The target was a STAS domain-containing protein from Algiphilus sp.

Target sequence: MPVESDVTSASITLPADLHMGGIDSLRQTLVAHVEEQGPLTLDGGAVDRVSTAGLQLLVVFFRDRMLVERSTQWTRISDPLRDAVHWLGLADHLALSSHSPLPQS

Starting nanobody, numbered sequentially along the chain: QVQLQESGGGLVQAGGSLRLSCAASEHIFDSYPSGWFRQAPGKEREFVAAILWLTGRTYYADSVKGRFTISRDNAKRTQYLQMSSLKPEDTAVYYCAAVRAPGGGGSREELFYWGQGTQVTVSS

In silico complex, binder last:
Amino acid sequence: MPVESDVTSASITLPADLHMGGIDSLRQTLVAHVEEQGPLTLDGGAVDRVSTAGLQLLVVFFRDRMLVERSTQWTRISDPLRDAVHWLGLADHLALSSHSPLPQS
Amino acid sequence: QVQLQESGGGLVQAGGSLRLSCAASEHIFDSYPSGWFRQAPGKEREFVAAILWLTGRTYYADSVKGRFTISRDNAKRTQYLQMSSLKPEDTAVYYCAAVRAPGGGGSREELFYWGQGTQVTVSS
């Protein structure tokens, strides 16, 4: 945490609802940040409800940023989010694989 | 299972133009973010151009902005790179790529589907 200059200036806080009611807002937020040149962090600590569609938007967001060689990392992940990612087998797609134990790339 | 095949490379004079094509064995370009990379001798493979999935917009490395244009024809399963105002520094093998898996560790080869590459040589 001492060297946080690359992280502190670009951060997205995910809303509690990544289900039907929050999907359009999530998409708009992700579109607004996908071309961010610096490192980007996602704070998923408030996430309470998540759907497959919400996770798929996140996967595509990580894919787009990977293609243009931009860093995307999680700061916090709520239990509902973590459980949904695990149950759907999307950990590798969201940089949460056990082969990459904590920080994302 | 996904196969990408580049074509259209060759020798061209500085200031000239070439159009590269990348044919896909499946309809991947409308489902995966995809783009072009290049590798000059003795250097690491580097990003050239992409079409982002979330926005549909094109994105370019600074060294090629204004000179290169990426496009696609999904009906033909083909992605293109139009290169204009070519310079000797553009000499490289050009690779078509699509993102396979964005997460975890692993090498770039594991994270992308890659074509075999096509040589572009720009003479001065």
């Amino acid at each position: 945490m001492p060297v946080e200059s690359d992280v502190t200036s670009a951060s997205i806080t995910l809303p509690a609802d990544l289900h039907m009611g929050g999907i359009d807002s999530l998409r708009q937020t992700l579109v607004a940040h996908v071309e961010e040149q610096g490192p980007l962090t996602l704070d998923g600590g408030a996430v309470d409800r998540v759907s497959t569609a919400g996770l798929q938007l996140l996967v595509v967001f990580f894919r787009d940023r990977m293609l243009v060689e931009r860093s995307t990392q999680w700061t916090r992940i709520s239990d509902p989010l973590r459980d949904a990612v695990h149950w759907l087998g999307l950990a590798d797609h969201l940089a949460l694989s056990s082969h990459s134990p904590l920080p994302q790339s | 299972q996904v196969q990408l095949q580049e074509s259209g490379g060759g020798l061209v004079q500085a200031g000239g133009s070439l159009r590269l094509s990348c044919a896909a064995s499946e309809h991947i370009f409308d489902s995966y973010p995809s783009g072009w990379f290049r590798q000059a001798p003795g250097k690491e493979r580097e990003f050239v151009a992409a079409i982002l999935w979330l926005t549909g917009r094109t994105y370019y490395a600074d060294s090629v902005k204004g000179r290169f244009t990426i496009s696609r024809d999904n009906a033909k399963r083909t992605q293109y790179l139009q290169m204009s105002s070519l310079k000797p520094e553009d000499t490289a093998v050009y690779y078509c790529a699509a993102v396979r898996a964005p997460g975890g560790g692993g090498s770039r080869e594991e994270l992308f589907y890659w074509g075999q590459g096509t040589q572009v040589t720009v003479s001065s």

All structures and binding effects below were computed, and only experiments could confirm them.

## Candidate 1

W53L+P102V was predicted to boost binding over the starting nanobody. In CDR2, L53 preserved the tryptophan's contact with target V60 and its backbone hydrogen bond to target D64. In CDR3, P102 had rested against target R63 and H93, whereas V102 reached target F62, M66, H93 and A95 and formed a backbone hydrogen bond with target D92. Valine offers a backbone NH that proline lacks, which may have helped, although neither mutation was tested alone. This design became the template for further mutations.

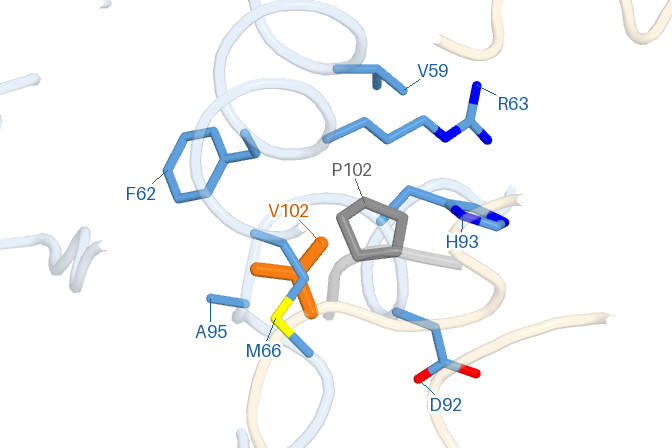
P102V with target F62, M66, D92 and H93, showing the old side chain in gray, the new one in orange and target residues in blue. Dashes in these pictures mark polar contacts in a single prediction; the discussion ignores those that don't recur across predictions.

## Candidate 2

L52R+L54I ranked worse than the template and was dropped. In CDR2, R52 hydrogen-bonded to the backbone of target D64 but lost the leucine's contact with target V68 and brought positive charge near target R70. I54 traded target V60 for L30, V31 and L57. Either charge repulsion or the altered packing could have been responsible.

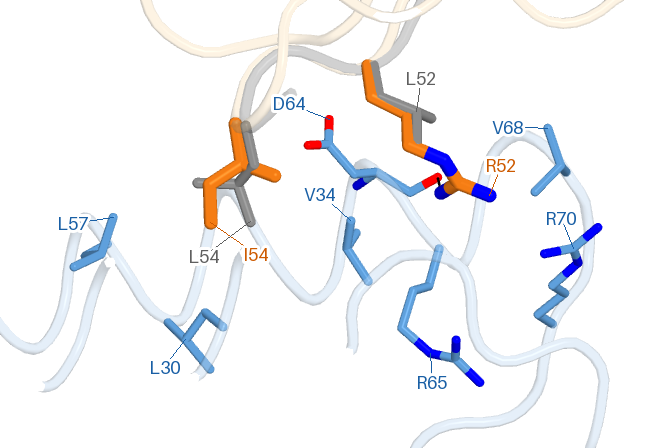
L52R and L54I with target L30, V34, L57, D64 and R70.

## Candidate 3

With Y32V+L54R, predicted affinity was far lower. No reliable binding pose emerged, so the new contacts could not be assessed. In the template, Y32 of CDR1 lay against target R63 and hydrogen-bonded to it, while L54 sat among target V34, V60 and F61. Valine cannot supply that side-chain bond, and arginine probably suited the hydrophobic patch poorly.

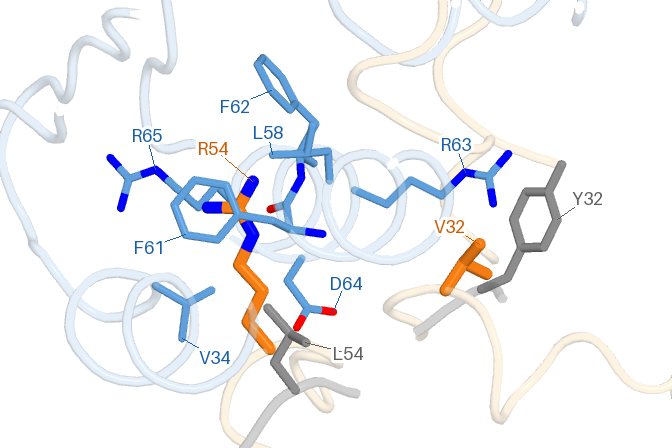
Y32V and L54R, laid onto the template's pose, with target V34, F61, R63 and D64.

## Candidate 4

G35Q+R57F was expected to reduce affinity. Q35 in CDR1 pressed against target L67, which glycine had only grazed. F57 in CDR2 stayed beside target E35 but could not retain the arginine's salt bridge, although nanobody Y59 gained a hydrogen bond to that glutamate. A nonpolar ring may have been a poor neighbor for the carboxylate.

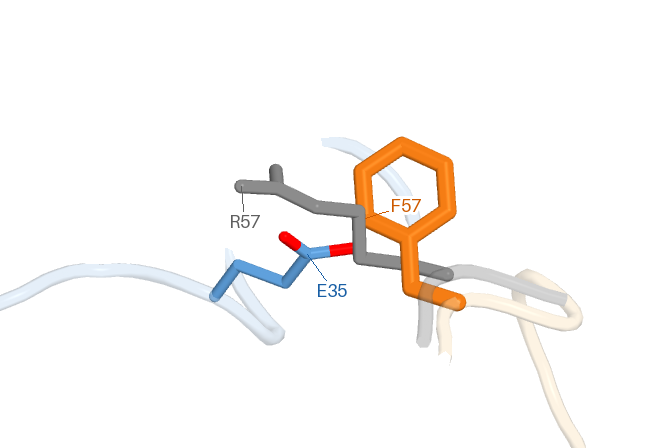
R57F beside target E35.

## Candidate 5

S31G+T55M was predicted to diminish binding sharply. Position 31 in CDR1 kept its backbone hydrogen bond to target R63. In CDR2, M55 still touched target V31 but lacked the threonine's hydrogen bond to target E35, and nanobody L52 and L53 lost contact with target V34 and V60, respectively. The longer methionine may have unsettled the loop, and glycine may have loosened CDR1.

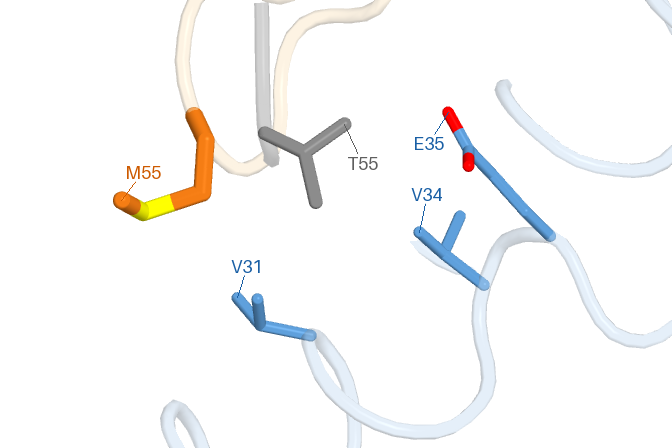
T55M with target V31, V34 and E35.

## Candidate 6

R100Y+V102A left predicted affinity about the same, and the template was retained. Y100 kept the backbone hydrogen bond to target H93, leaned against that residue and added a backbone bond to target R63. A102 gave up target M66, H93 and A95 but held on to F62 and the backbone bond with D92. These CDR3 gains and losses may have canceled out.

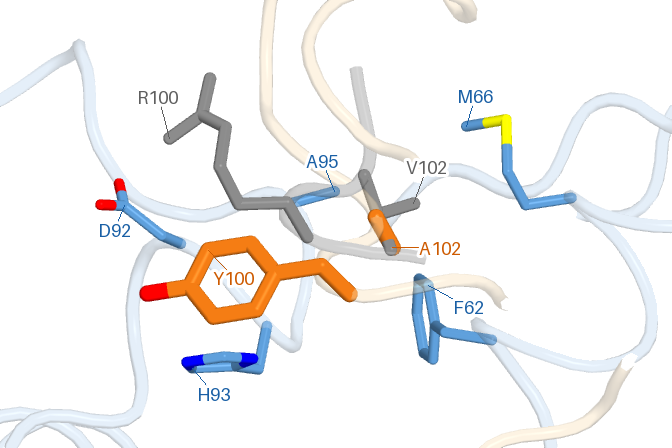
R100Y and V102A with target F62, M66, D92, H93 and A95.

## Candidate 7

S31F+L52R ranked far worse. F31 made only the backbone hydrogen bond to target R63 that serine had made. R52 maintained the leucine's contacts with target V34, D64 and V68 and also reached E35. The contacts did not explain so large a decline.

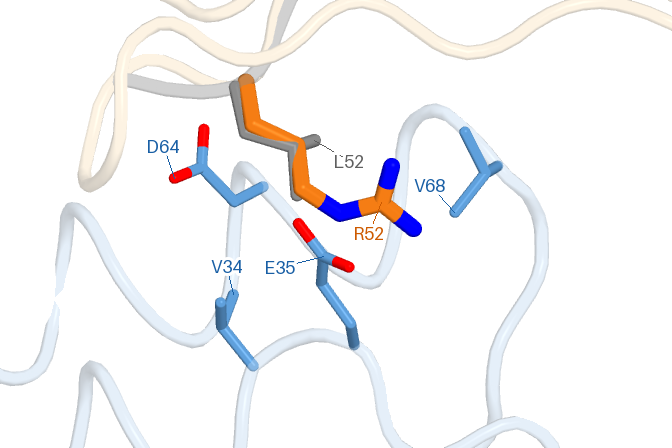
L52R with target V34, E35, D64 and V68.

## Candidate 8

L54H+T55L was expected to reduce affinity greatly. H54 added a side-chain hydrogen bond to target D64 but lost target V60 and F61. L55 had no persistent contact, whereas threonine had engaged target V31 and E35. The new polar bond apparently could not compensate for what CDR2 had lost.

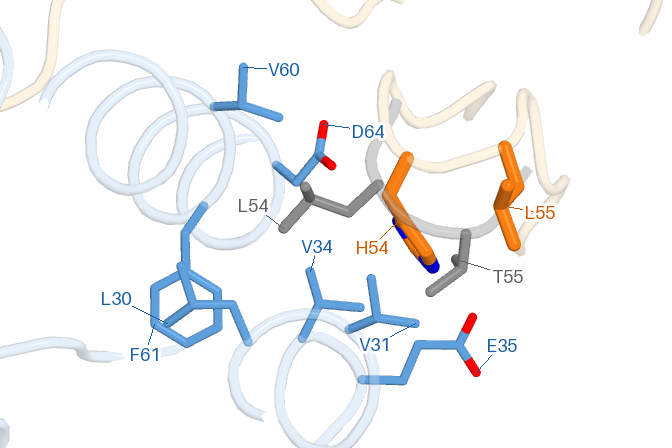
L54H and T55L with target V31, V34, E35, V60, F61 and D64.

## Candidate 9

I51L+R100K made little difference to predicted binding and was not carried forward. I51 in CDR2 had only brushed target L67, and L51 made no lasting contact. K100 was marginally in touch with target H93, without the arginine's backbone hydrogen bond. Both side chains seemed peripheral enough to tolerate conservative changes.

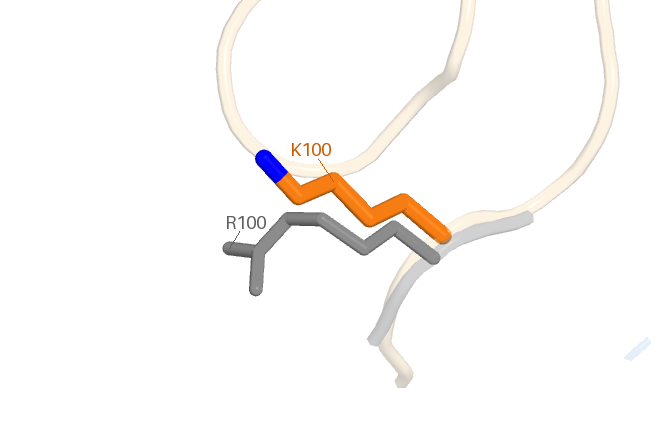
R100K, with no target residue near enough to be drawn.

## Candidate 10

Predicted affinity was lower for T55L+L111I. This time L55 lay against target V31, V34 and E35, but the hydrogen bond to E35 was absent and nanobody L52 lost target V34. In CDR3, I111 met target M66 just as leucine had. The changes around position 55 were therefore the likelier cause.

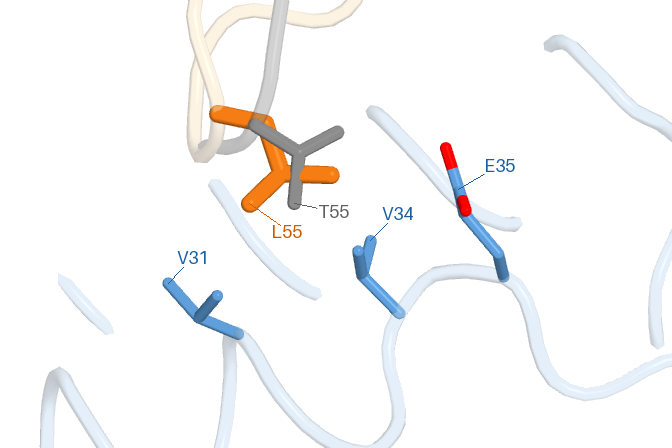
T55L with target V31, V34 and E35.

## Candidate 11

R57S+L111D was expected to enhance affinity. S57 replaced the salt bridge to target E35 with a hydrogen bond, and D111 preserved the contact with target M66. Elsewhere in CDR3, V102 and G103 gained backbone hydrogen bonds to target A95 and S97, respectively. A small hydroxyl evidently sufficed beside the glutamate, and CDR3 may have settled more closely, but the mutations' contributions could not be separated. Both joined W53L+P102V in the new template.

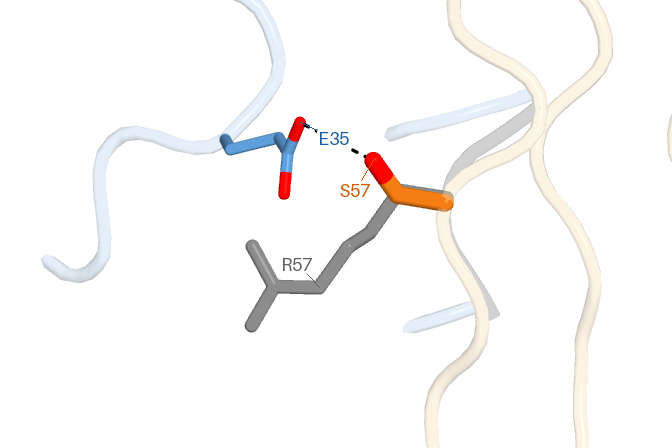
R57S beside target E35.

## Candidate 12

Y32T+G35E ranked far worse than the updated template. T32 scarcely reached target R63, losing the tyrosine's packing and hydrogen bond, although nanobody S31 gained a bond to that arginine. Nanobody E35 put a carboxylate against hydrophobic target L67, and nanobody V99 lost target M66 and L67. Both the missing ring and the crowding charge were plausible causes.

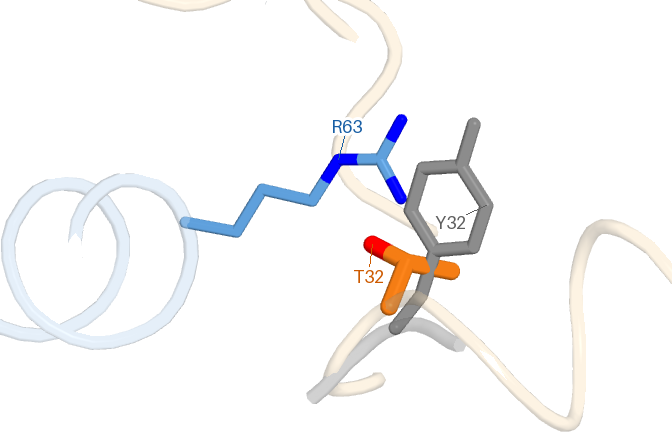
Y32T beside target R63.

## Candidate 13

For S31G+L54F, predicted affinity was much lower. G31 again kept the backbone bond to target R63. F54 retained target V60 and F61 and reached L30, V31 and L57, but both it and nanobody L52 lost target V34. The bond from nanobody G103 to target S97 also disappeared. The larger ring may have shifted the pose, though S31G had already appeared in another steep decline.

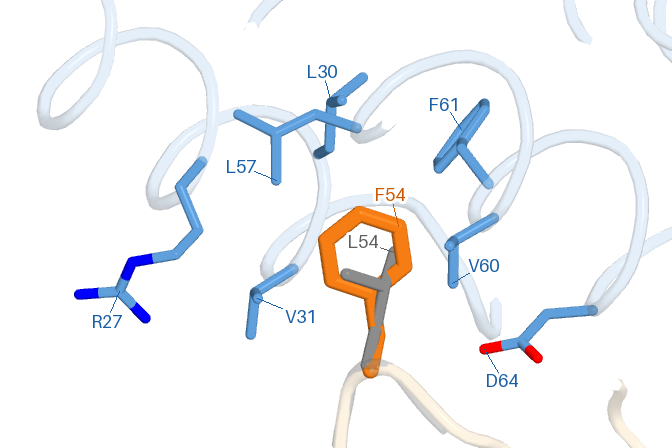
L54F with target L30, V31, L57, V60 and F61.

## Candidate 14

L54I+R108H was predicted to diminish binding. I54 exchanged target V34 for L30 and V31 while staying with V60 and F61. In CDR3, H108 lost the arginine's salt bridge to target E69 and found no stable replacement, and G103 lost its bond to target S97. Histidine, shorter and mostly neutral, was probably a poor substitute for that charge.

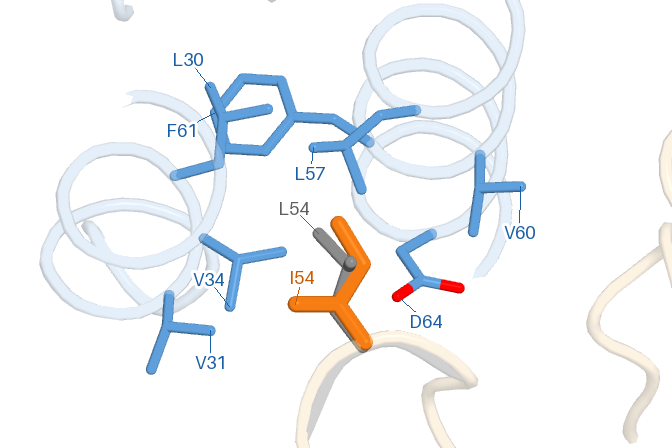
L54I with target L30, V31, V34, V60 and F61.

## Candidate 15

P33E+V99L was expected to reduce affinity markedly. E33 in CDR1 retained the proline's contacts with target R63, D64 and L67 and formed a salt bridge with R63, but its negative charge lay near D64. L99 lost target L67, and the CDR3 backbone bonds to target H93, A95 and S97 disappeared. Repulsion and a displaced CDR3 may have outweighed the new salt bridge.

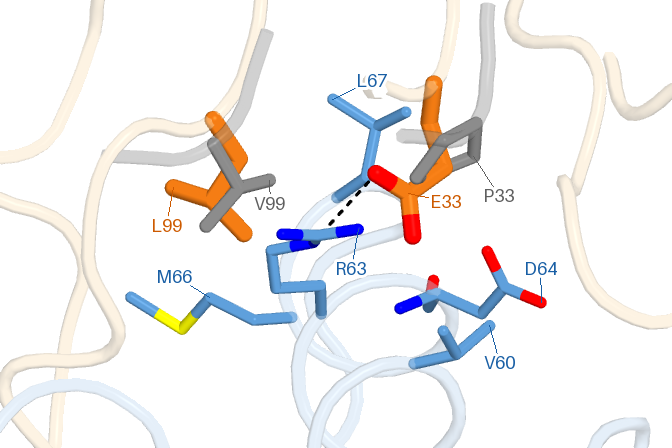
P33E and V99L with target R63, D64, M66 and L67.

## Candidate 16

L54I+R108Y ranked worse. I54 again sat differently from leucine, leaving target V60 and reaching V31 and L57. Y108 lay against target M66 and hydrogen-bonded to its backbone, but forfeited the salt bridge to target E69. Because both replacements of R108 came with L54I, the value of that bridge remained uncertain.

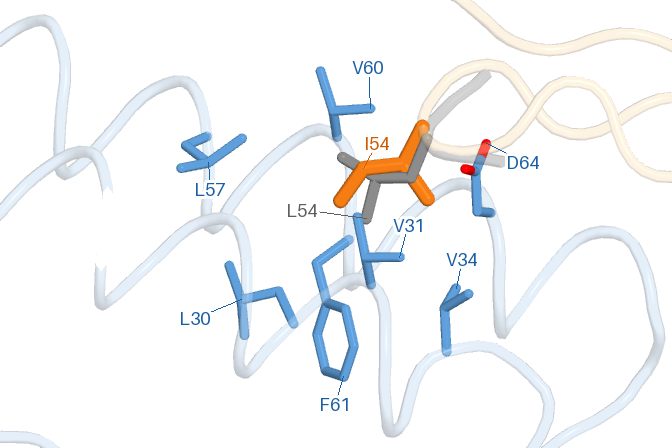
L54I with target V31, V34, L57, V60 and F61.

## Candidate 17

Y32E+V102G lowered predicted affinity. E32 made a salt bridge with target R63 in place of the tyrosine's packing and hydrogen bond. G102 lost the valine's packing against target F62, M66 and H93 and its backbone bonds to D92 and A95, while neighboring CDR3 bonds to target H93 and S97 also vanished. Glycine probably left the loop too flexible and poorly anchored.

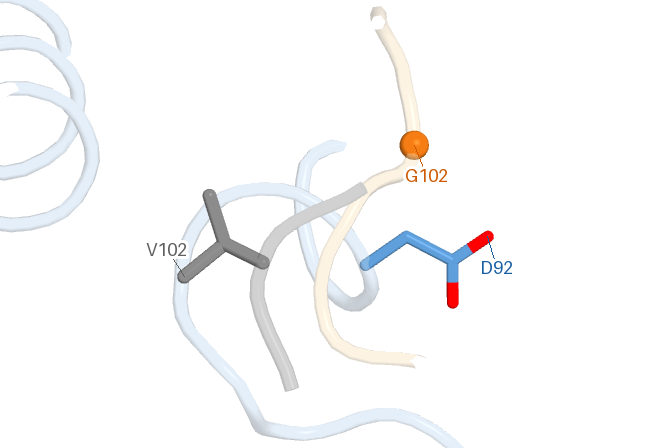
V102G near target D92, with the old nanobody laid onto the new pose.

## Final design and target preferences

The best design was candidate 11, carrying W53L+R57S+P102V+L111D. Its predicted affinity was far higher than that of the starting nanobody, and its interface was modeled with confidence.

Final sequence: QVQLQESGGGLVQAGGSLRLSCAASEHIFDSYPSGWFRQAPGKEREFVAAILLLTGSTYYADSVKGRFTISRDNAKRTQYLQMSSLKPEDTAVYYCAAVRAVGGGGSREEDFYWGQGTQVTVSS

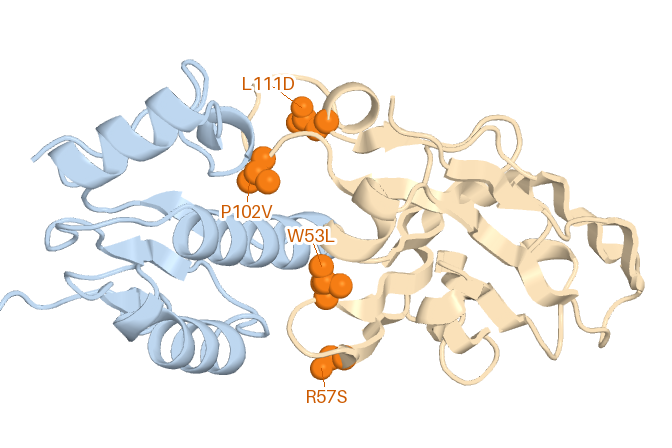
The final complex, with the target in pale blue, the nanobody in pale orange and side chains that differ from the start as orange spheres.

Mutations were tested in pairs, so preferences at single positions remained inferences. Along the target helix spanning V60 to V68, the predictions favored nanobody Y32 and P33 against target R63, and compact hydrophobic side chains in CDR2. These were leucines at 52, 53 and 54, covering target V34, V60 and F61, with the backbones of the last two bonded to target D64. Near target V31 and E35, they favored the small hydroxyl-bearing nanobody residues T55 and S57.

In CDR3, the predictions favored V99 and F112 over target M66 and L67, and R108 opposite target E69. They also favored a small nonpolar residue at 102, with valine contacting target F62, M66 and H93 and its backbone bonded to target D92 and A95. Nanobody positions 51 and 100 appeared tolerant, and 111 accommodated aspartate.

The predictions disfavored designs that replaced nanobody S31, Y32, L54 or R108, enlarged G35, or placed bulky nonpolar residues at 55 or 57. Arginine at 52, glutamate at 33 and glycine at 102 likewise appeared only in designs with lower predicted affinity.